# Fitting a minibinder to phosphinothricin acetyltransferase

This site on phosphinothricin acetyltransferase, from an unclassified Fibrobacter, poses a mixed chemical problem. An exposed strand edge offers backbone hydrogen bonds, while the neighboring helix places small alanines among charged side chains. A binder must cover the nonpolar surface without stranding those charges.

Target sequence: MINIRSAKIEDASALLAIYKPYVENTAITFEYDVPTVEEFAGRIQKTLEKFPYLVIERIADADGAKANADSNCAAREPACEILGYCYAGVFKPRAAYNHCVETSIYIKMGEHGKGYGRALYSALERELKNHGILNAYACIASPKIEVPRLDKSSQKFHEKLGYTLVGTFHDCGYKFGEWFNMIWMEKMLGEHL

Starting binder, 63 residues: MSEAMKKLIEQAKKNAEILRKFLGLEKPEDLILKPTDFTDPDFQLFRNRVKGTDDFSYIVIPA

Computed backbone of the complex, before any changes:
């Protein structure tokens, strides 16, 4: 079964294992160095003080997990596997922006195209709306020409979820000896009465 | 209630039982299951709460 819950500090190692290949092998994040587990746990803790941090996980049925173990397969399904995560944070620090957030999402490599990202953001946006958030913003690395390290899949994903392009920052990101753009996309979660 | 929604609720109850056992909760009523107003062609979300706490989750059911 597929479950979405709040992240725990104890999730840091599993979430970092999802994040690490994005840092090392892609320009989807402009971070250069993989954080330590302790640093990543601190990021989770700080976010949870004010914002939702959600994980999507596969929970095996006890009978189903037993059957897979008996298959004598080299890879066994665990009782629980984290498939991705998302969180919200500060858009801009001034109080005038307090109805806005920036959102971020990472799906475990090999688990894309299964609806997990859409389910995660749907749950996140519901939690954000219940806390009086009206504007969600996504900061997305954007290629000038699609390359293996960066394509337009994140932009297309956000478009399907009802985000619209606000603007493009040109040649603002440098990674792997290449220059990348950054785009902002927005979604309105409620009415501005 | 539609036949499609009855099937989704039945699936959500089966998945809630898996989750309850995984969490080590003794009684079915210890995990409170409610449908959400979320509508999507591909899946439905059911909000769960551990009885007597603020602990929550969303069960994802393919449509």
């Amino acid at each position: 079964m597929i479950n979405i819950r709040s992240a725990k500090i104890e999730d840091a190692s599993a979430l970092l294992a999802i994040y690490k290949p994005y840092v090392e092998n892609t320009a989807i994040t402009f971070e250069y160095d993989v954080p330590t587990v302790e640093e990543f746990a601190g990021r989770i803790q700080k976010t949870l003080e004010k914002f939702p941090y959600l994980v999507i996980e596969r929970i095996a049925d006890a009978d189903g997990a037993k059957a897979n173990a008996d298959s004598n397969c080299a890879a066994r399904e665990p009782a629980c596997e984290i498939l991705g995560y998302c969180y919200a944070g500060v858009f801009k620090p001034r109080a005038a922006y307090n109805h806005c957030v920036e959102t971020s999402i990472y799906i475990k490599m090999g688990e894309h195209g299964k609806g997990y990202g859409r389910a995660l953001y749907s749950a996140l946006e519901r939690e954000l709306k219940n806390h009086g958030i009206l504007n969600a913003y996504a900061c997305i690395a954007s290629p000038k020409i699609e390359v293996p390290r960066l394509d337009k899949s994140s932009q297309k994903f956000h478009e399907k979820l009802g985000y619209t392009l606000v603007g493009t920052f040109h040649d603002c990101g440098y990674k792997f000896g290449e220059w990348f753009n950054m785009i902002w996309m927005e979604k309105m979660l409620g009415e501005h009465l | 209630m539609s036949e499609a929604m009855k099937k989704l609720i039945e699936q959500a109850k089966k998945n809630a039982e898996i989750l309850r056992k995984f969490l080590g909760l003794e009684k079915p009523e210890d995990l409170i299951l409610k449908p959400t107003d979320f509508t999507d062609p591909d899946f439905q979300l059911f909000r769960n709460r551990v009885k007597g706490t603020d602990d929550f989750s969303y069960i994802v059911i393919p449509a």

Every structure and binding effect here is a model prediction, not an experimental finding. Mutated positions always belong to the binder, and the partners they touch belong to the target.

## Candidate 1

The binder takes K to E at position 34, in its first strand, and N to S at position 48, in its second. Neither original residue has a steady target contact.

The double change is predicted to help binding. The new residues also stay clear of the target. Binder L45 gains packing on A123 and binder T36 loses it on R126, but the contacts offer no clear explanation. Both mutations are kept.

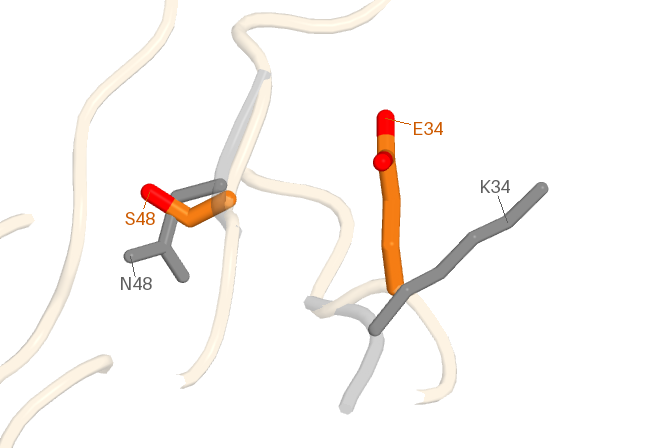
K to E at position 34 and N to S at position 48, with old side chains gray, new ones orange and no target residue (blue in close-ups) near enough to draw. Each close-up shows one of several predicted models, with close polar atoms joined by dashes; only those that persist from model to model count as bonds in the text.

## Candidate 2

The mutations are R to G at position 47 and Y to E at position 58. R47 forms a salt bridge with E127. Y58, in the third strand, pairs its backbone with I4, packs against I4 and A123, and hydrogen-bonds to E127.

In this variant, the predicted bond with the target is far weaker than in the running best. No reliable pose emerges. Removing both partners of E127 is a plausible cause.

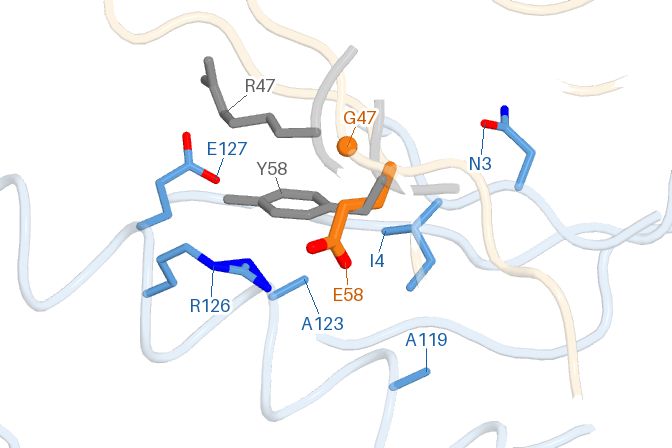
R to G at position 47 and Y to E at position 58, near target I4, A123 and E127.

## Candidate 3

Next come I to L at position 18, S to A at position 57 and V to L at position 60. Helical I18 touches M1 and D61, and S57 hydrogen-bonds to N3. V60 pairs its backbone with I2 and packs against I2, I4 and A119.

The predicted binding call is a loss. L18 keeps only M1, L60 keeps only I2, and alanine has no hydroxyl for N3. Shape and polarity may both matter here.

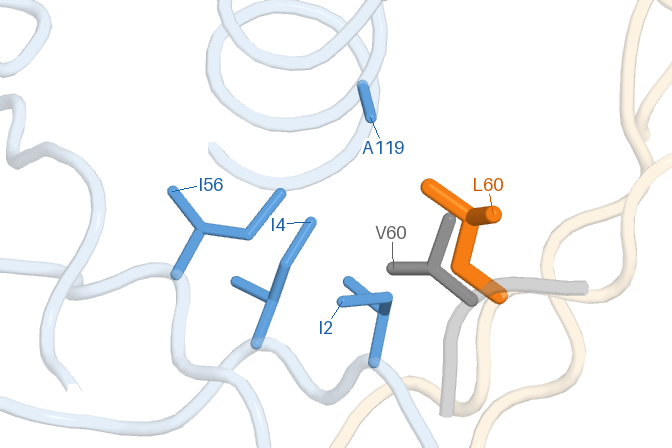
V to L at position 60, near target I2, I4 and A119.

## Candidate 4

This candidate has I to W at position 18, F to L at position 43 and Y to F at position 58. I18 touches M1 and D61, F43 lies across R118, A119 and S122, and Y58 hydrogen-bonds to E127.

With these in place, predicted binding is far weaker than for the running best. The model cannot place the binder confidently. Added bulk, a lost ring and a missing hydroxyl are all suspects.

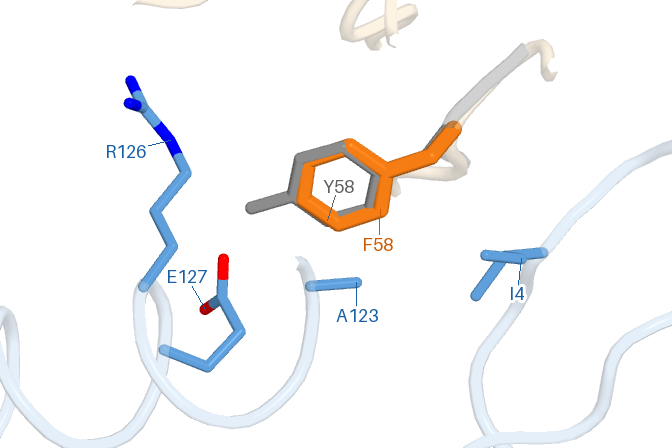
Y to F at position 58, near target I4, A123 and E127.

## Candidate 5

Y to F at position 58 now accompanies L to N at position 45. L45, in the second strand, rests on S122 and A123, and Y58 reaches both A123 and E127.

The change is predicted to hurt binding greatly. N45 makes no steady contact, and F58 retains only I4. Binder D37 also loses its salt bridge to R126. The pair probably loosens the grip on the target helix.

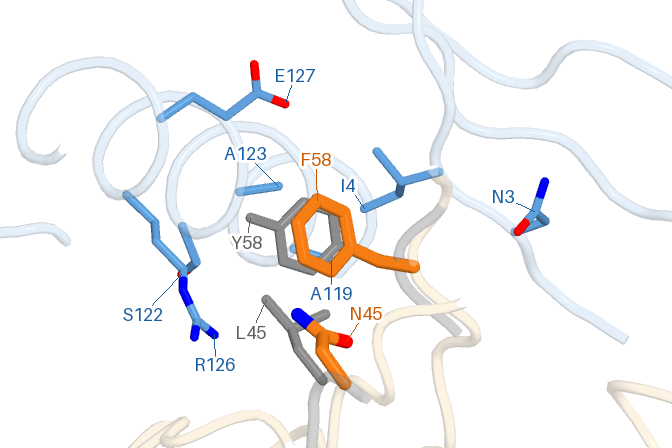
L to N at position 45 and Y to F at position 58, near target S122, A123 and E127.

## Candidate 6

The mutations are N to D at position 15, in the helix, and F to S at position 38, in a loop. N15 touches M1, while F38 packs against S122 and R126.

In this variant, the modelled bond with the target is stronger than in the running best. D15 still touches M1, S38 only grazes the ring's former partners, and binder T36 regains R126. A smaller residue may let the loop settle, though neither mutation is tested alone. Both carry forward.

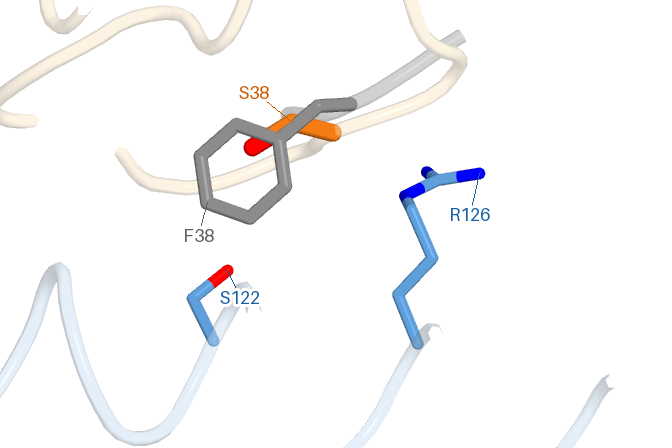
F to S at position 38, near target S122 and R126.

## Candidate 7

Here the binder takes L to K at position 19, D to N at position 42 and Y to K at position 58. L19 packs against M1 and N3, D42 forms a salt bridge with R118, and Y58 spans I4, A123, R126 and E127.

The computed binding call is a large loss. No pose is trustworthy. Lysines at packing positions and a neutralized salt bridge could each contribute.

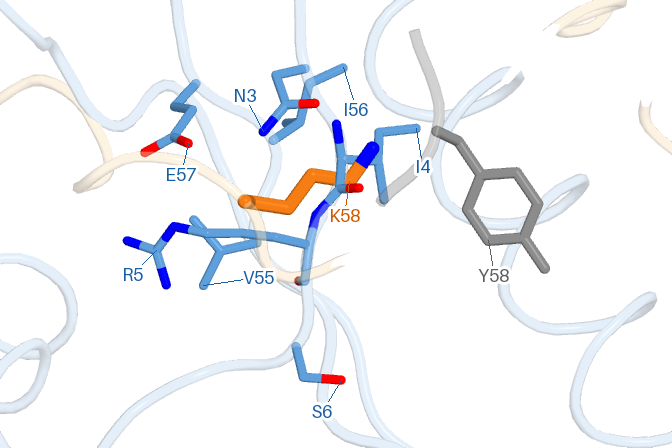
Y to K at position 58, laid onto the earlier design's pose near target N3, I4 and R5.

## Candidate 8

The mutations are D to N at position 40 and I to P at position 59. Loop residue D40 forms a salt bridge with R118, and I59 touches M1 from the third strand.

With this pair in place, expected binding is far weaker than for the running best. The pose becomes uncertain. Proline lacks a backbone NH and likely distorts the pairing strand, while asparagine removes a charge facing R118.

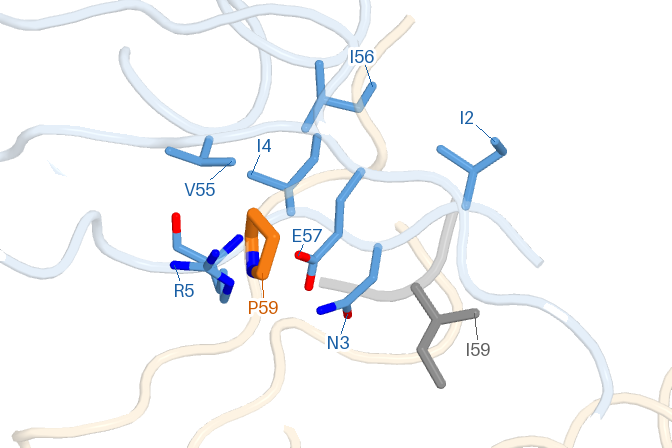
I to P at position 59, laid onto the earlier design's pose near target I2, N3 and I4.

## Candidate 9

The helix takes D to E at position 15 and I to E at position 18. Both original residues touch M1, and I18 also reaches D61.

The change is predicted to hurt binding. E15 keeps M1, but E18 only brushes M1 and D61. A carboxylate probably suits neither the nonpolar methionine nor the acidic aspartate.

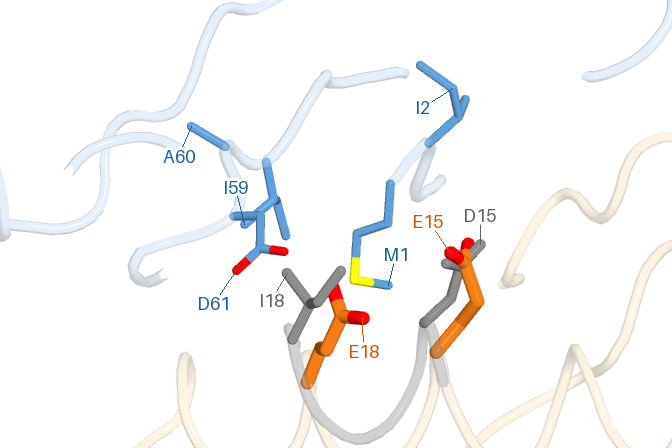
D to E at position 15 and I to E at position 18, near target M1 and D61.

## Candidate 10

This candidate combines D to P at position 37 with Y to D at position 58. D37 forms a salt bridge with R126, which Y58 also touches alongside I4, A123 and E127.

In this variant, the predicted bond with the target is weaker than in the running best. P37 loses contact. D58 keeps the backbone pairing and bridges to R126 instead, which apparently cannot offset the lost packing and hydrogen bond.

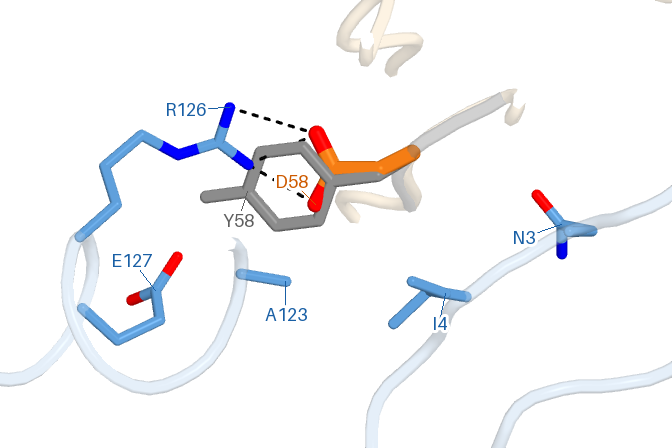
Y to D at position 58, near target I4, R126 and E127.

## Candidate 11

The mutations are K to M at position 21 and F to L at position 43. Helical K21 forms a salt bridge with D63, and F43 covers R118, A119 and S122.

The modelled binding call is a loss. M21 has no steady partner, and L43 no longer reaches S122. Either the missing charge or the reduced coverage could be responsible.

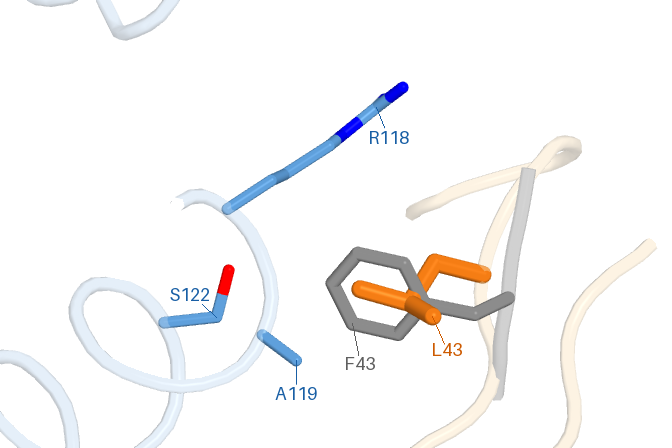
F to L at position 43, near target R118, A119 and S122.

## Candidate 12

The binder takes R to Q at position 49, F to I at position 56 and I to V at position 61. Of these strand residues, only F56 steadily touches the target, at E127.

With these in place, predicted binding is stronger than for the running best. I56 just skims R5 and S6, while Q49 and V61 form no lasting contacts. The contacts do not explain the gain. All three mutations are kept.

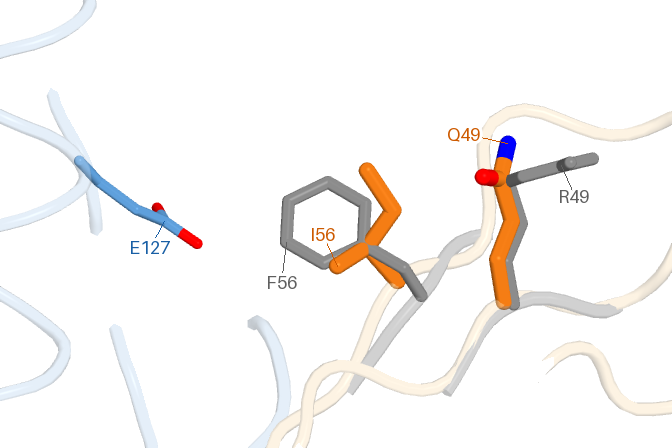
F to I at position 56 and R to Q at position 49, with target E127.

## Candidate 13

Next are F to E at position 43 and Y to L at position 58. Both rings lie on the target helix, F43 around A119 and Y58 around A123.

The change is predicted to hurt binding. E43 hydrogen-bonds to the A119 backbone but loses S122. L58 keeps the strand pairing yet packs only against A123, and binder L45 loses its packing. The rings probably cover this surface better.

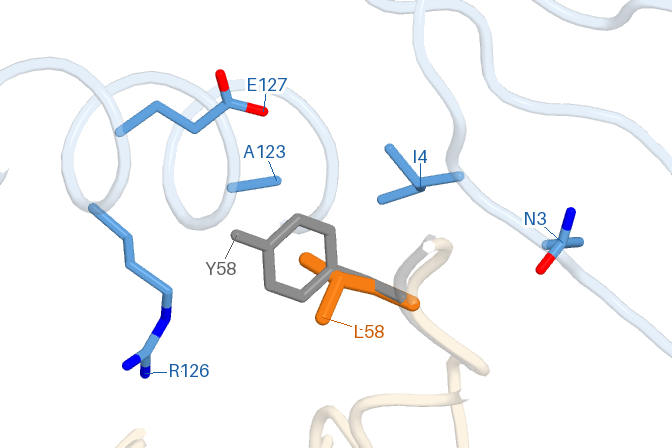
Y to L at position 58, near target I4, A123 and E127.

## Candidate 14

The mutations are L to F at position 45, I to M at position 56 and Y to P at position 58. L45 rests on S122 and A123, I56 skims R5 and S6, and Y58 pairs with I4.

In this variant, the computed bond with the target is far weaker than in the running best. No dependable pose appears. Proline is a likely contributor, since it removes the ring and disfavors strand pairing.

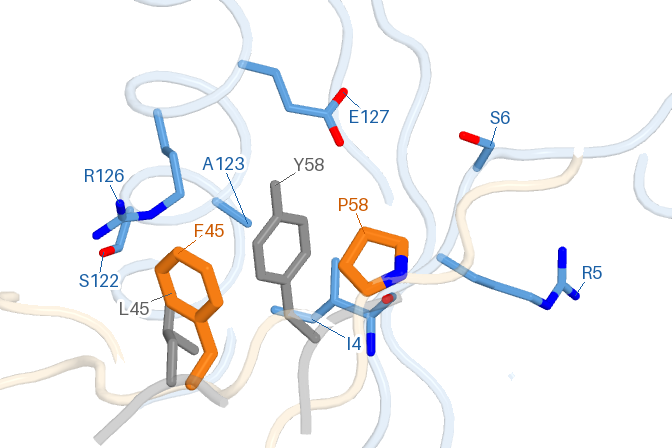
Y to P at position 58 and L to F at position 45, laid onto the earlier design's pose near target I4, S122 and A123.

## Candidate 15

This candidate has L to E at position 45, S to L at position 57 and Y to R at position 58. L45 and Y58 flank A123, while S57 hydrogen-bonds to N3 and touches R5.

The predicted binding call is a large loss. The binder has no well-defined placement. Charges over a nonpolar patch and the missing serine hydroxyl may all contribute.

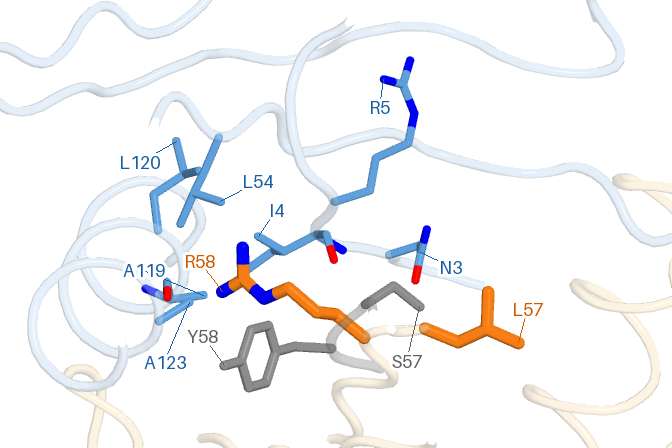
Y to R at position 58 and S to L at position 57, laid onto the earlier design's pose near target N3, I4 and A123.

## Candidate 16

The mutations are T to A at position 36, S to N at position 38 and L to V at position 45. T36 hydrogen-bonds to R126, S38 grazes S122 and R126, and L45 packs against S122 and A123.

With these in place, modelled binding is weaker than for the running best. A36 and V45 only brush R126, N38 stays peripheral, and binder D37 trades its salt bridge for a backbone hydrogen bond. Valine may be too short, and alanine lacks the hydroxyl.

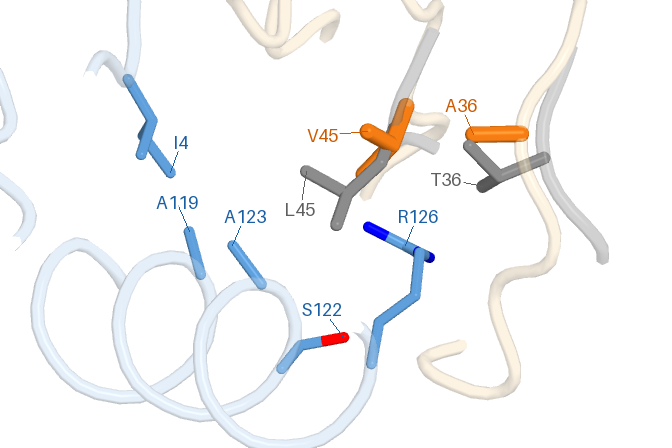
L to V at position 45 and T to A at position 36, near target S122, A123 and R126.

## Candidate 17

The binder takes S to I at position 38, D to E at position 40 and V to I at position 60. S38 lightly touches S122 and R126, D40 bridges to R118, and V60 meets I2, I4 and A119.

The change is predicted to hurt binding. Yet I38 packs against S122 and R126, E40 keeps its bridge, and I60 adds the target's I56. Binder F43 and L45 both lose S122, suggesting that extra bulk displaces useful neighbors.

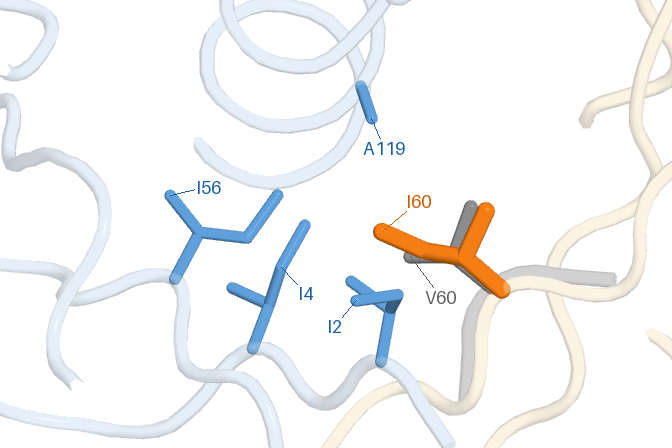
V to I at position 60, near target I2, I4, I56 and A119.

## Candidate 18

The mutations are L to M at position 19, L to F at position 45 and Y to F at position 58. L19 touches M1 and N3, L45 covers S122 and A123, and Y58 reaches from I4 to E127.

In this variant, the expected bond with the target is weaker than in the running best. M19 adds the target's I59, and F45 shifts from A123 to A119. F58 retains only backbone pairing, hinting that the tyrosine hydroxyl helps seat the ring.

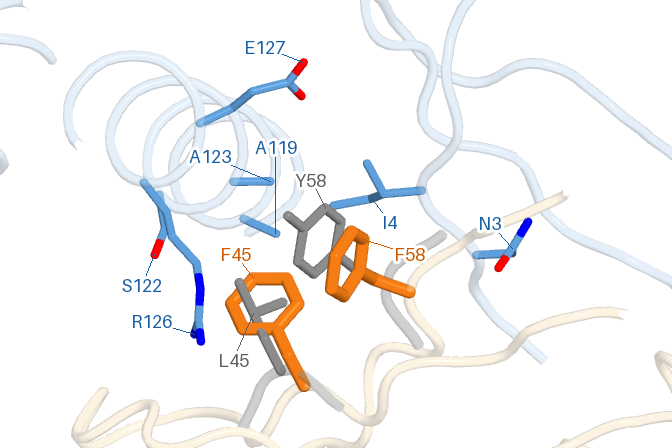
Y to F at position 58 and L to F at position 45, near target I4, A119, A123 and E127.

## What this target wants

The overall best is candidate 12, which also carries the mutations of candidates 1 and 6. Its modelled interface is confident, and its predicted binding is far stronger than the starting binder's.

Final binder: MSEAMKKLIEQAKKDAEILRKFLGLEKPEDLILEPTDSTDPDFQLFRSQVKGTDDISYIVVPA

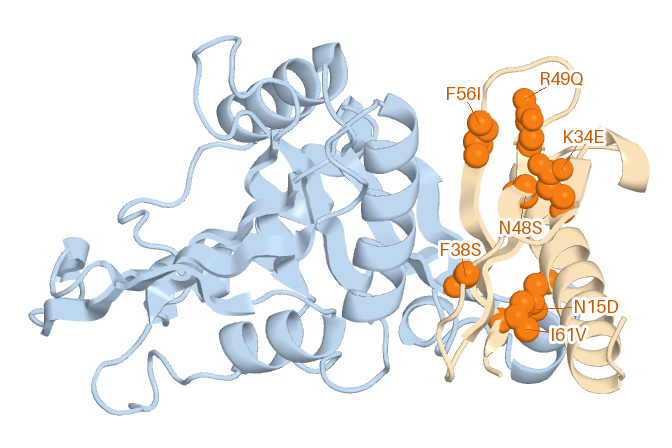
The final complex, with the target pale blue, the binder pale orange and side chains that differ from the start as orange spheres.

The predictions favor an intact third strand, with binder Y58 and V60 pairing with target I4 and I2, and binder S57 hydrogen-bonding to N3. Tyrosine at 58 combines packing with a hydrogen bond to E127. Every candidate replacing it fares worse, although each carries other mutations too.

Against the target helix, the predictions favor an aromatic ring at binder position 43 and leucine at 45, with aspartates at 37, 40 and 42 and a hydroxyl at 36 meeting target R118 and R126. On the binder's helix, they favor nonpolar residues at 18 and 19 over target M1, and lysine at 21 facing D63.

They disfavor proline in the pairing strand, charges at nonpolar packing positions and extra bulk at 60. The predicted gains come from grouped mutations at the margins of the interface or outside it, with the central contacts preserved.